A minibinder against a bacterial HEPN domain-containing protein

The starting design is a 64-residue minibinder that lays three strands and a helix against a largely helical face of its target, a bacterial HEPN domain-containing protein.

Target sequence: MNKKVEPSVAEEWLKIARKDWQRIGRNLRAHDLEAGAFFLQQSLEKYLKAFLLSQEWKLRKIHELDALLDEALRHDPALEVFRDLCERVSGYYFAERYPPLGAFDLDPEDLREDLKAARSFVKTMFPDEKLGRS

Starting design: MKMTVKILARYLSEGYYMAMAAVHFEDPQGKEKVRIYVLKVKESQTDEQIAEIVAEKVKRFLAQ

Predicted complex (target, then binder):
């Protein structure tokens, strides 16, 4: 069933997902791994919501990537391969916001591997998406 | 390899039971690392059961 007239809510979420995606690279080039990881989480949350909204999902206040993935599996079961990524990347949101963790030491290599998997995740949800450098 | 898992929080999010776990471990090169996992859980699971699940995820990751 075709959407009409107005820019879809899904398209608006794609727009902000792309902004956060570019912020990953910007922060990594500035040697701010924590901010880069934070925007990786933010970008994937918004891409998942855009995917779900394009499938006529009603917007819900879910922030956990693992839970959003469960919603997405109803439309594309192949996305299950990204489960571990979702569980790990959700943690990046809390690294600076959970005081007992203090100076949370991110490993640049782990973040780089997560970013590689995240590209595949986005491409699986949106095969035509042109991801900029990160 | 030493590994400690702490359940930082358990909560309900839009009908999903969630847990946040911090994992402190040593990688194969001896570097100390911390990771935070956010995963769906069952209300009936204990913190110990959840910690074991997370520990196995980390062990699989490291055994690549």
């Amino acid at each position: 069933m075709n959407k009409k007239v107005e820019p879809s809510v899904a398209e608006e979420w794609l727009k902000i997902a792309r902004k956060d995606w570019q912020r990953i690279g910007r922060n990594l080039r500035a040697h701010d791994l924590e901010a880069g990881a934070f925007f990786l989480q933010q970008s994937l949350e918004k891409y998942l919501k855009a995917f779900l909204l394009s499938q006529e999902w009603k917007l819900r206040k879910i922030h956990e990537l693992d839970a959003l993935l469960d919603e997405a599996l109803r439309h594309d079961p192949a996305l299950e391969v990204f489960r571990d990524l979702c569980e790990r990347v959700s943690g990046y949101y809390f690294a600076e916001r959970y005081p007992p963790l203090g100076a949370f030491d991110l490993d640049p290599e782990d973040l780089r591997e997560d970013l590689k998997a995240a590209r595949s995740f986005v491409k699986t949800m949106f095969p035509d998406e042109k991801l900029g450098r990160s | 390899m030493k590994m400690t898992v702490k359940i930082l929080a358990r909560y309900l999010s839009e009908g999903y039971y969630m847990a946040m776990a911090a994992v402190h471990f040593e990688d194969p090169q001896g570097k100390e690392k911390v990771r935070i996992y956010v995963l769906k859980v069952k209300e009936s699971q204990t913190d110990e059961q959840i910690a074991e699940i997370v520990a196995e995820k980390v062990k699989r990751f490291l055994a690549q």

The binder's third strand runs across the site, making backbone hydrogen bonds to target Asp66 and Glu87 and meeting a hydrophobic patch that includes Phe94, Leu101 and Phe104. The first two strands gather around target Glu64, while binder lysines pair with acidic residues elsewhere on the face. All structures here are computed, and every effect on binding is a prediction drawn from them rather than a measurement.

Each step makes one substitution in the best design so far, and only those described as kept are carried forward.

The first step, K40R, leaves predicted binding unchanged. On the third strand, binder Lys40 forms a salt bridge with target Asp70 and a backbone hydrogen bond to Asp66. Arginine preserves both and no longer sits close to the like charge of target Arg83. Either long, positive side chain appears to serve.

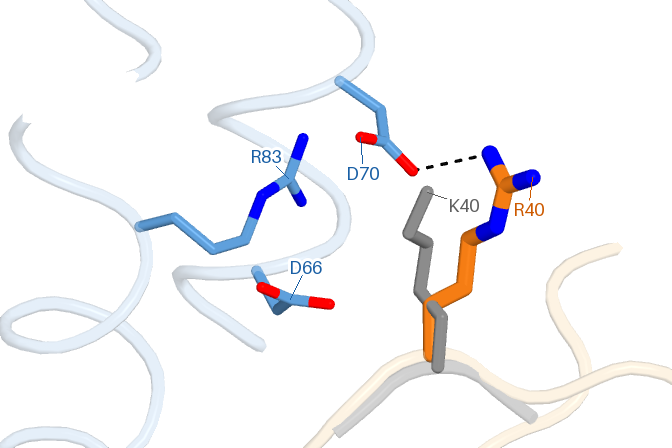
K40R beside target Asp66, Asp70 and Arg83, with the old side chain in gray, the new one in orange and target residues in blue. The close-ups each come from a single predicted structure, whose polar contacts are dashed; the description keeps to bonds found in a majority of the models.

With S13A, on the first strand, the modelled interface is about as good as before. Alanine gives up the serine's hydrogen bond to target Glu64 and only grazes that residue. Binder Tyr16 gains a hydrogen bond to Glu64, which may compensate, while binder Glu14 loses its hold on target Arg60 and Ile62.

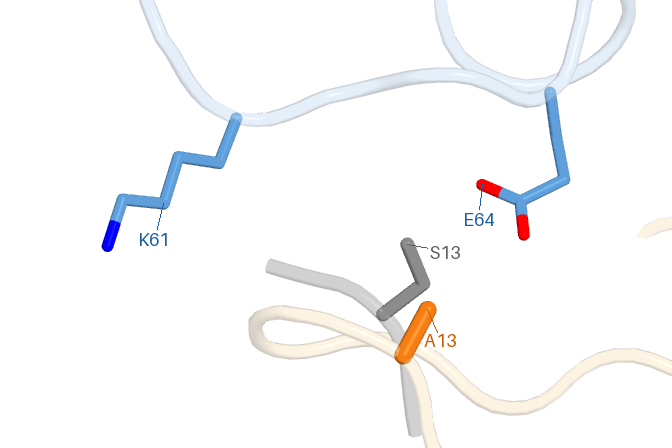
S13A with target Lys61 and Glu64.

E14Q makes no appreciable difference to predicted binding. In the loop between the first two strands, glutamine retains the backbone hydrogen bond to target Arg60 and the packing against Lys61 and Ile62. Being neutral, it loses the salt bridge with Arg60, which suggests that this charge pair contributes little.

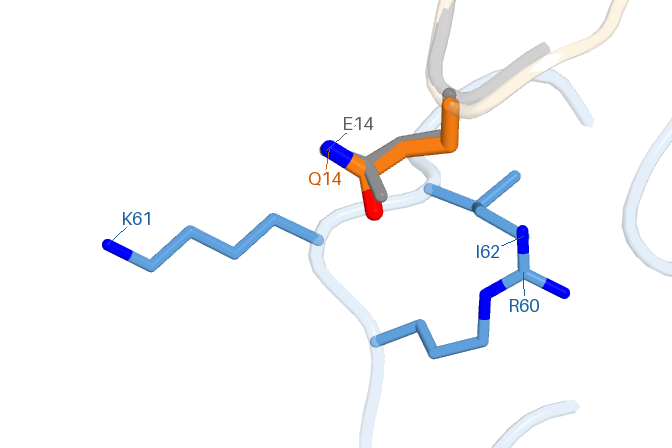
E14Q with target Arg60, Lys61 and Ile62.

Predicted binding is also unchanged by L8S. Binder Leu8, on the first strand, has no persistent contact with the target in this design, and serine only brushes target Leu101. There seems to be little interface here to lose.

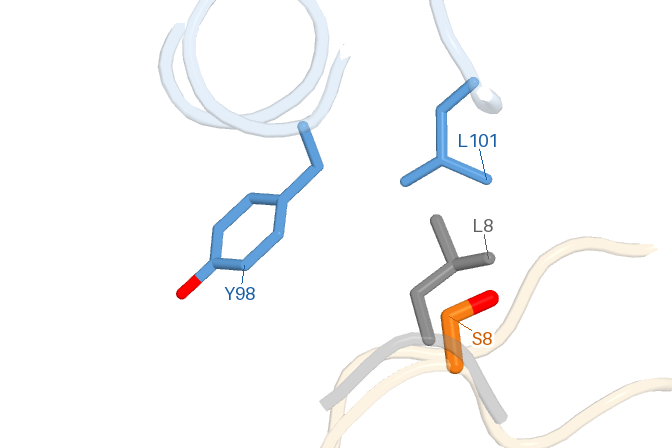
L8S with target Tyr98 and Leu101.

V38I neither improves nor worsens the modelled interface. Like valine, isoleucine at this third-strand position rests against target Glu64, Ser90 and Phe94 and makes a backbone-to-backbone hydrogen bond with Glu87. Binder Phe61 gains a contact with target Asp110, but the extra methyl group is apparently accommodated without benefit.

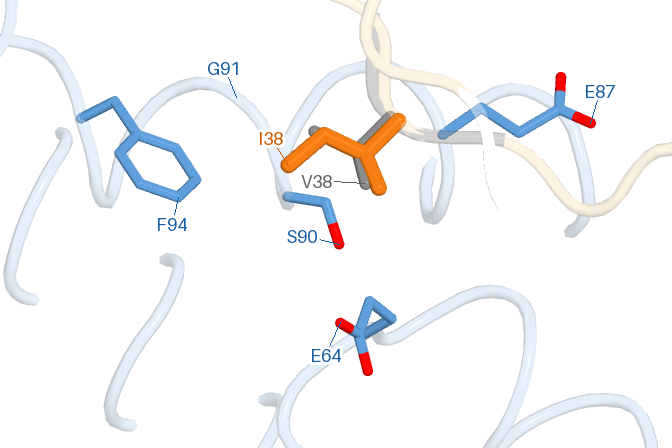
V38I among target Glu64, Glu87, Ser90, Gly91 and Phe94.

The charge reversal K59E leaves predicted binding where it was. Neither lysine nor glutamate at this position on the binder's helix makes a lasting contact with the target, which probably explains why the sign of the charge matters so little.

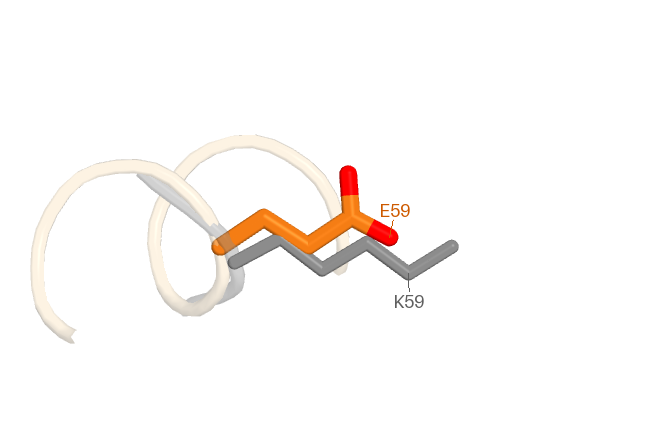
K59E on the binder, with no target residue near enough to be drawn.

Y37A is predicted to weaken binding. Binder Tyr37, on the third strand, lies against target Glu87 and Arg88, whereas alanine scarcely reaches Glu87. The Glu14 salt bridge to target Arg60 and the Tyr16 contact with target Asp70 also disappear. An aromatic ring can cover the aliphatic stems of charged side chains, and losing that cover is the likely cost.

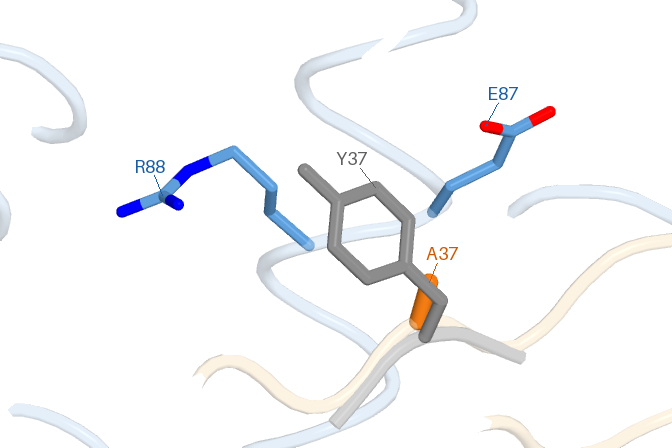
Y37A with target Glu87 and Arg88.

At the same position, Y37K also reduces predicted binding. Lysine replaces the ring's packing with salt bridges to target Asp84 and Glu87, but binder Lys57 loses its own bridge to Asp84, and the same Glu14 and Tyr16 contacts lapse as with alanine. The two lysines may be competing for one partner. Together, these steps suggest that broad packing is worth more here than added charge pairs.

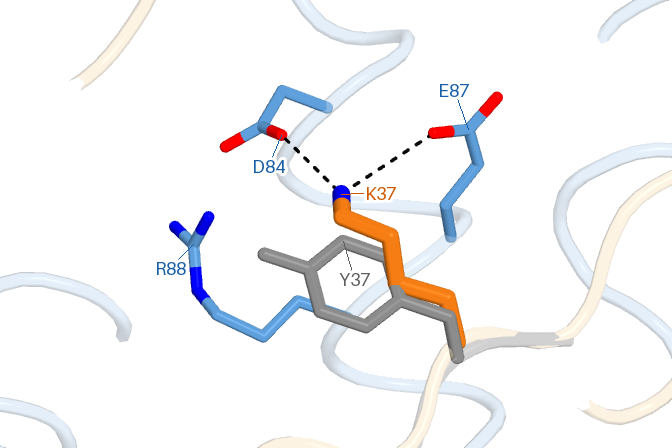
Y37K with target Asp84, Glu87 and Arg88.

With S13Y, the modelled interface deteriorates sharply. Tyrosine presses against target His63 and Glu64 in place of the serine's hydrogen bond. Binder Glu14 loses both its backbone hydrogen bond and its salt bridge to target Arg60, and binder Tyr16 leaves target Asp70. Alanine sheds the same bonds to Glu64 and Arg60 without penalty, so the likelier cause is the bulk of the ring, which may disturb how the binder sits.

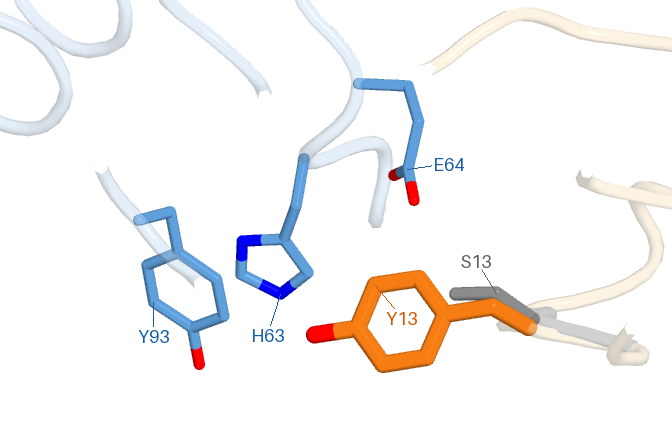
S13Y with target His63, Glu64 and Tyr93, the old binder being laid onto the new pose.

M20I is predicted to strengthen binding. On the second strand, methionine touches target Phe94 and Tyr98, while isoleucine in this model touches only Phe94, so added contact does not explain the gain. A beta-branched side chain favors strand geometry and has less flexibility to lose on binding, which may suit this aromatic patch. The substitution is kept, and the best design so far now carries Ile20.

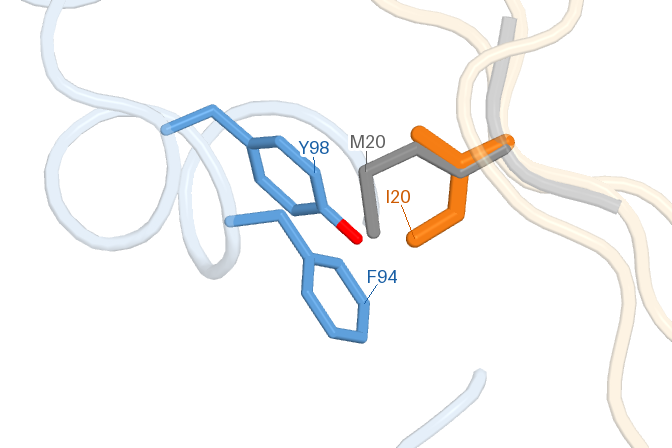
M20I with target Phe94 and Tyr98.

On that background, K31I leaves predicted binding unchanged. Binder Lys31, early in the third strand, forms a salt bridge with target Asp107, and isoleucine finds no regular partner. Binder Lys33 also loses its bridge to target Asp110, while binder His24 replaces Ile36 against target Phe104. These peripheral charge pairs appear dispensable, or at least easily offset.

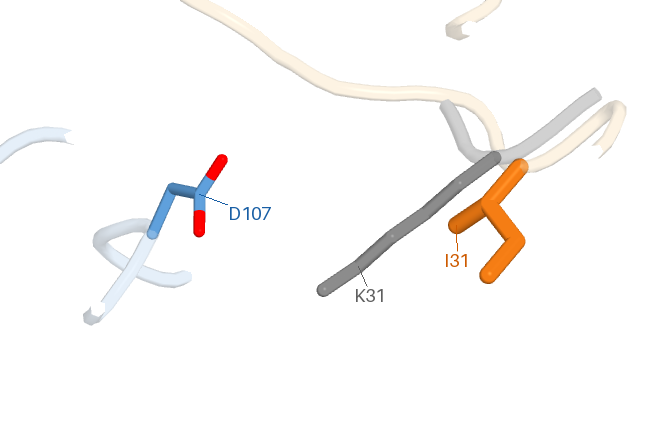
K31I with target Asp107.

A22Q has no clear effect on the modelled interface. Binder Ala22, on the second strand, lies just within reach of target Leu101. The longer glutamine skims both Leu101 and Phe104 without settling against either, so there seems to be room for it but little for its amide to do.

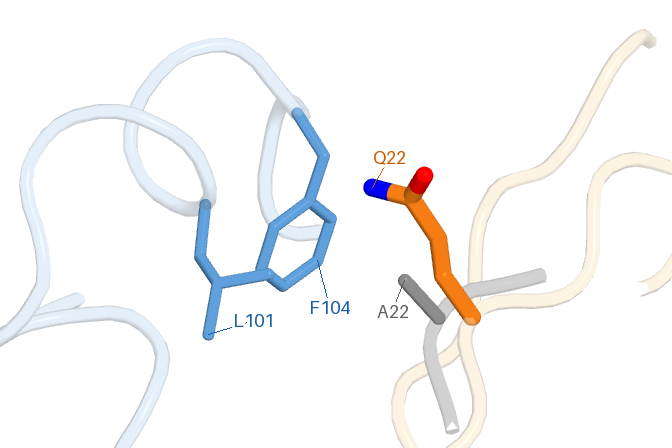
A22Q with target Leu101 and Phe104.

After V34M, predicted binding is about the same. Both hydrophobic side chains reach from the third strand to target Phe104, and either seems adequate. Nearby, binder Arg35 gains a hydrogen bond to target Tyr92 and a salt bridge with Asp114, while binder Ile36 loses touch with Phe104 and binder Asp27 approaches the like charge of target Asp107.

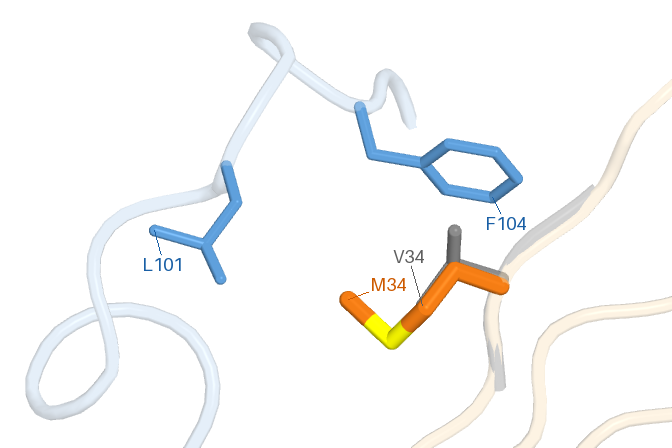
V34M with target Leu101 and Phe104.

L39E is predicted to weaken binding greatly. Binder Leu39, on the third strand, rests against target Glu87, and glutamate puts a negative charge beside that same carboxylate. Binder Lys57 also loses its salt bridge with target Asp84 and its packing against Glu87. Repulsion in place of nonpolar contact is the probable cause, particularly as this position lies between the residues whose backbones bond the strand to the target.

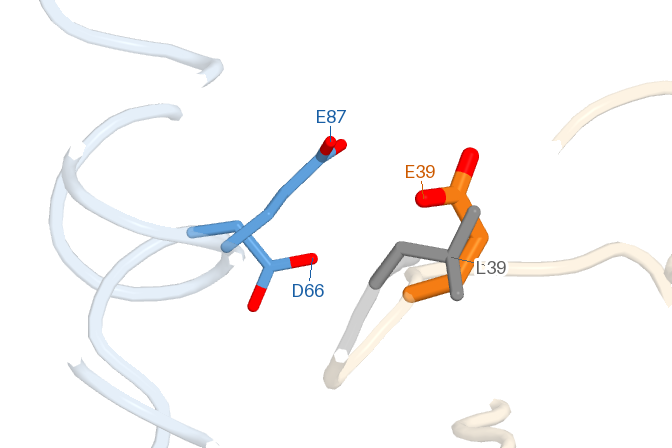
L39E with target Asp66 and Glu87.

With V23A, the modelled interface improves. Neither residue at this second-strand position makes a sustained contact with the target. Binder Arg35 trades its salt bridge with target Asp110 for bonds to Tyr92 and Asp114, but those bonds also appear with V34M to no advantage, so the contacts do not explain the result. An effect on the binder's own packing is possible. Ala23 is kept alongside Ile20.

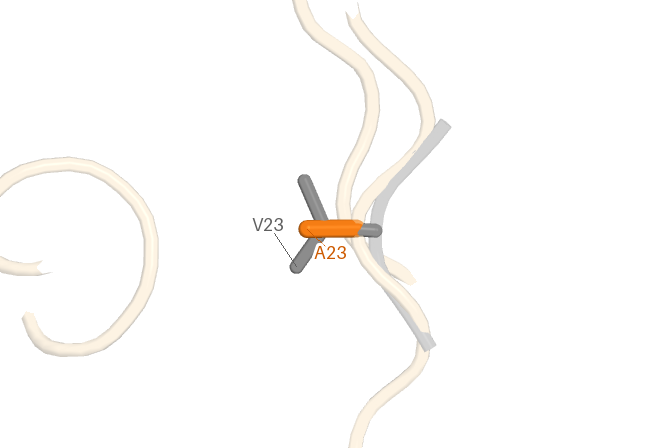
V23A on the binder, with no target residue close enough to appear.

F61Q leaves predicted binding essentially as it stands. From the binder's helix, Phe61 lies against target Arg88, Asp110 and Glu113, whereas glutamine contacts target Asp84 and hydrogen bonds to it. Binder Arg35 meanwhile returns from target Tyr92 and Asp114 to Asp110. One set of interactions seems to be exchanged for another of similar worth.

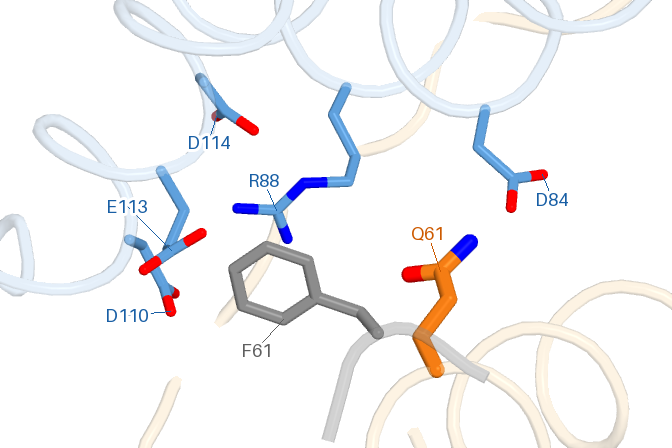
F61Q among target Asp84, Arg88, Asp110, Glu113 and Asp114.

Y16H reduces predicted binding. On the second strand, binder Tyr16 covers target Ala67 and Asp70 and hydrogen bonds to Glu71. Histidine retains the hydrogen bond and the Ala67 contact but no longer packs against Asp70. The larger ring's coverage of this helix may be what matters, and a regained salt bridge between binder Glu14 and target Arg60 does not make up the difference.

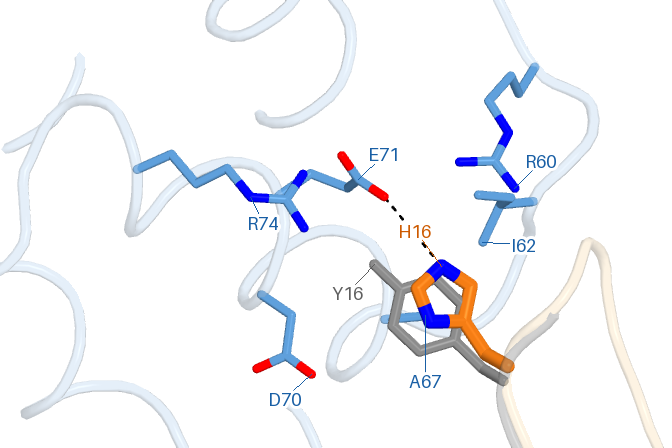
Y16H among target Arg60, Ile62, Ala67, Asp70, Glu71 and Arg74.

R35Q improves predicted binding. Binder Arg35, on the third strand, has a hydrogen bond to target Tyr92 and a salt bridge with Asp114, but it also lies against the positive Arg88. Glutamine gives up those two bonds, stays against Arg88 and hydrogen bonds to it. Replacing a like charge with a neutral partner plausibly outweighs what is lost, and the substitution is kept.

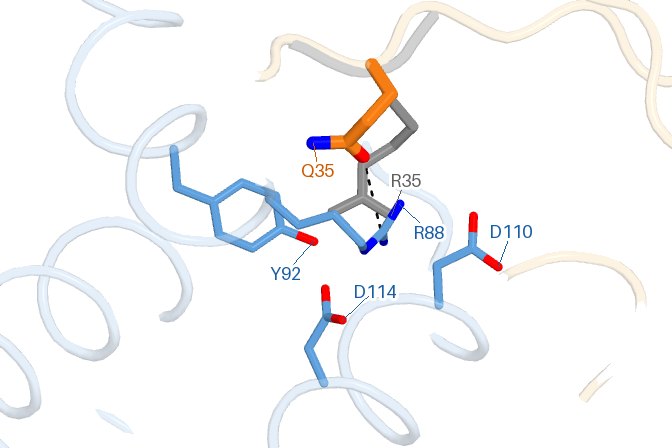
R35Q with target Arg88, Tyr92, Asp110 and Asp114.

The best design of the series combines M20I, V23A and R35Q. Its interface is modelled with confidence, and its predicted binding is much improved over that of the starting design.

Final design: MKMTVKILARYLSEGYYMAIAAAHFEDPQGKEKVQIYVLKVKESQTDEQIAEIVAEKVKRFLAQ

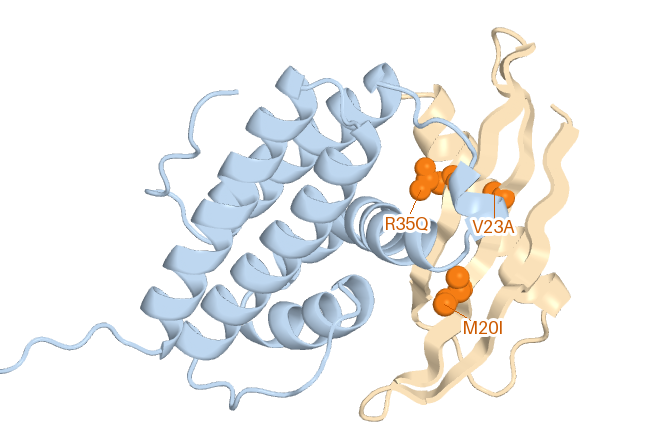
The whole final complex, with the target in pale blue, the binder in pale orange and the side chains that differ from the start (Ile20, Ala23 and Gln35) as orange spheres.

Against this target, the predictions favor a strand held by backbone hydrogen bonds from binder positions 38 and 40 to target Glu87 and Asp66, with close side-chain packing around them. On the binder, that means tyrosine at 37 over target Glu87 and Arg88, leucine at 39 against Glu87, and tyrosine at 16 across target Ala67, Asp70 and Glu71. The target's hydrophobic patch takes valine or isoleucine at binder position 38 and valine or methionine at 34. Isoleucine is preferred to methionine at 20, where it reaches both target Phe94 and Tyr98 in the final model. A neutral hydrogen-bonding side chain is favored at 35, a small one at 13 and, for reasons the contacts leave open, alanine over valine at 23.

The predictions argue most strongly against a bulky ring at binder position 13 and a negative charge at 39, and also against giving up either tyrosine at 16 or 37. Binder lysines complement the acidic surface, yet the salt bridges from positions 14 and 31 can each be removed with little predicted effect, and new ones at 37 do not replace the ring. Overall, the models favor preserving packing and keeping like charges away from target Glu87 and Arg88 over collecting more charge pairs.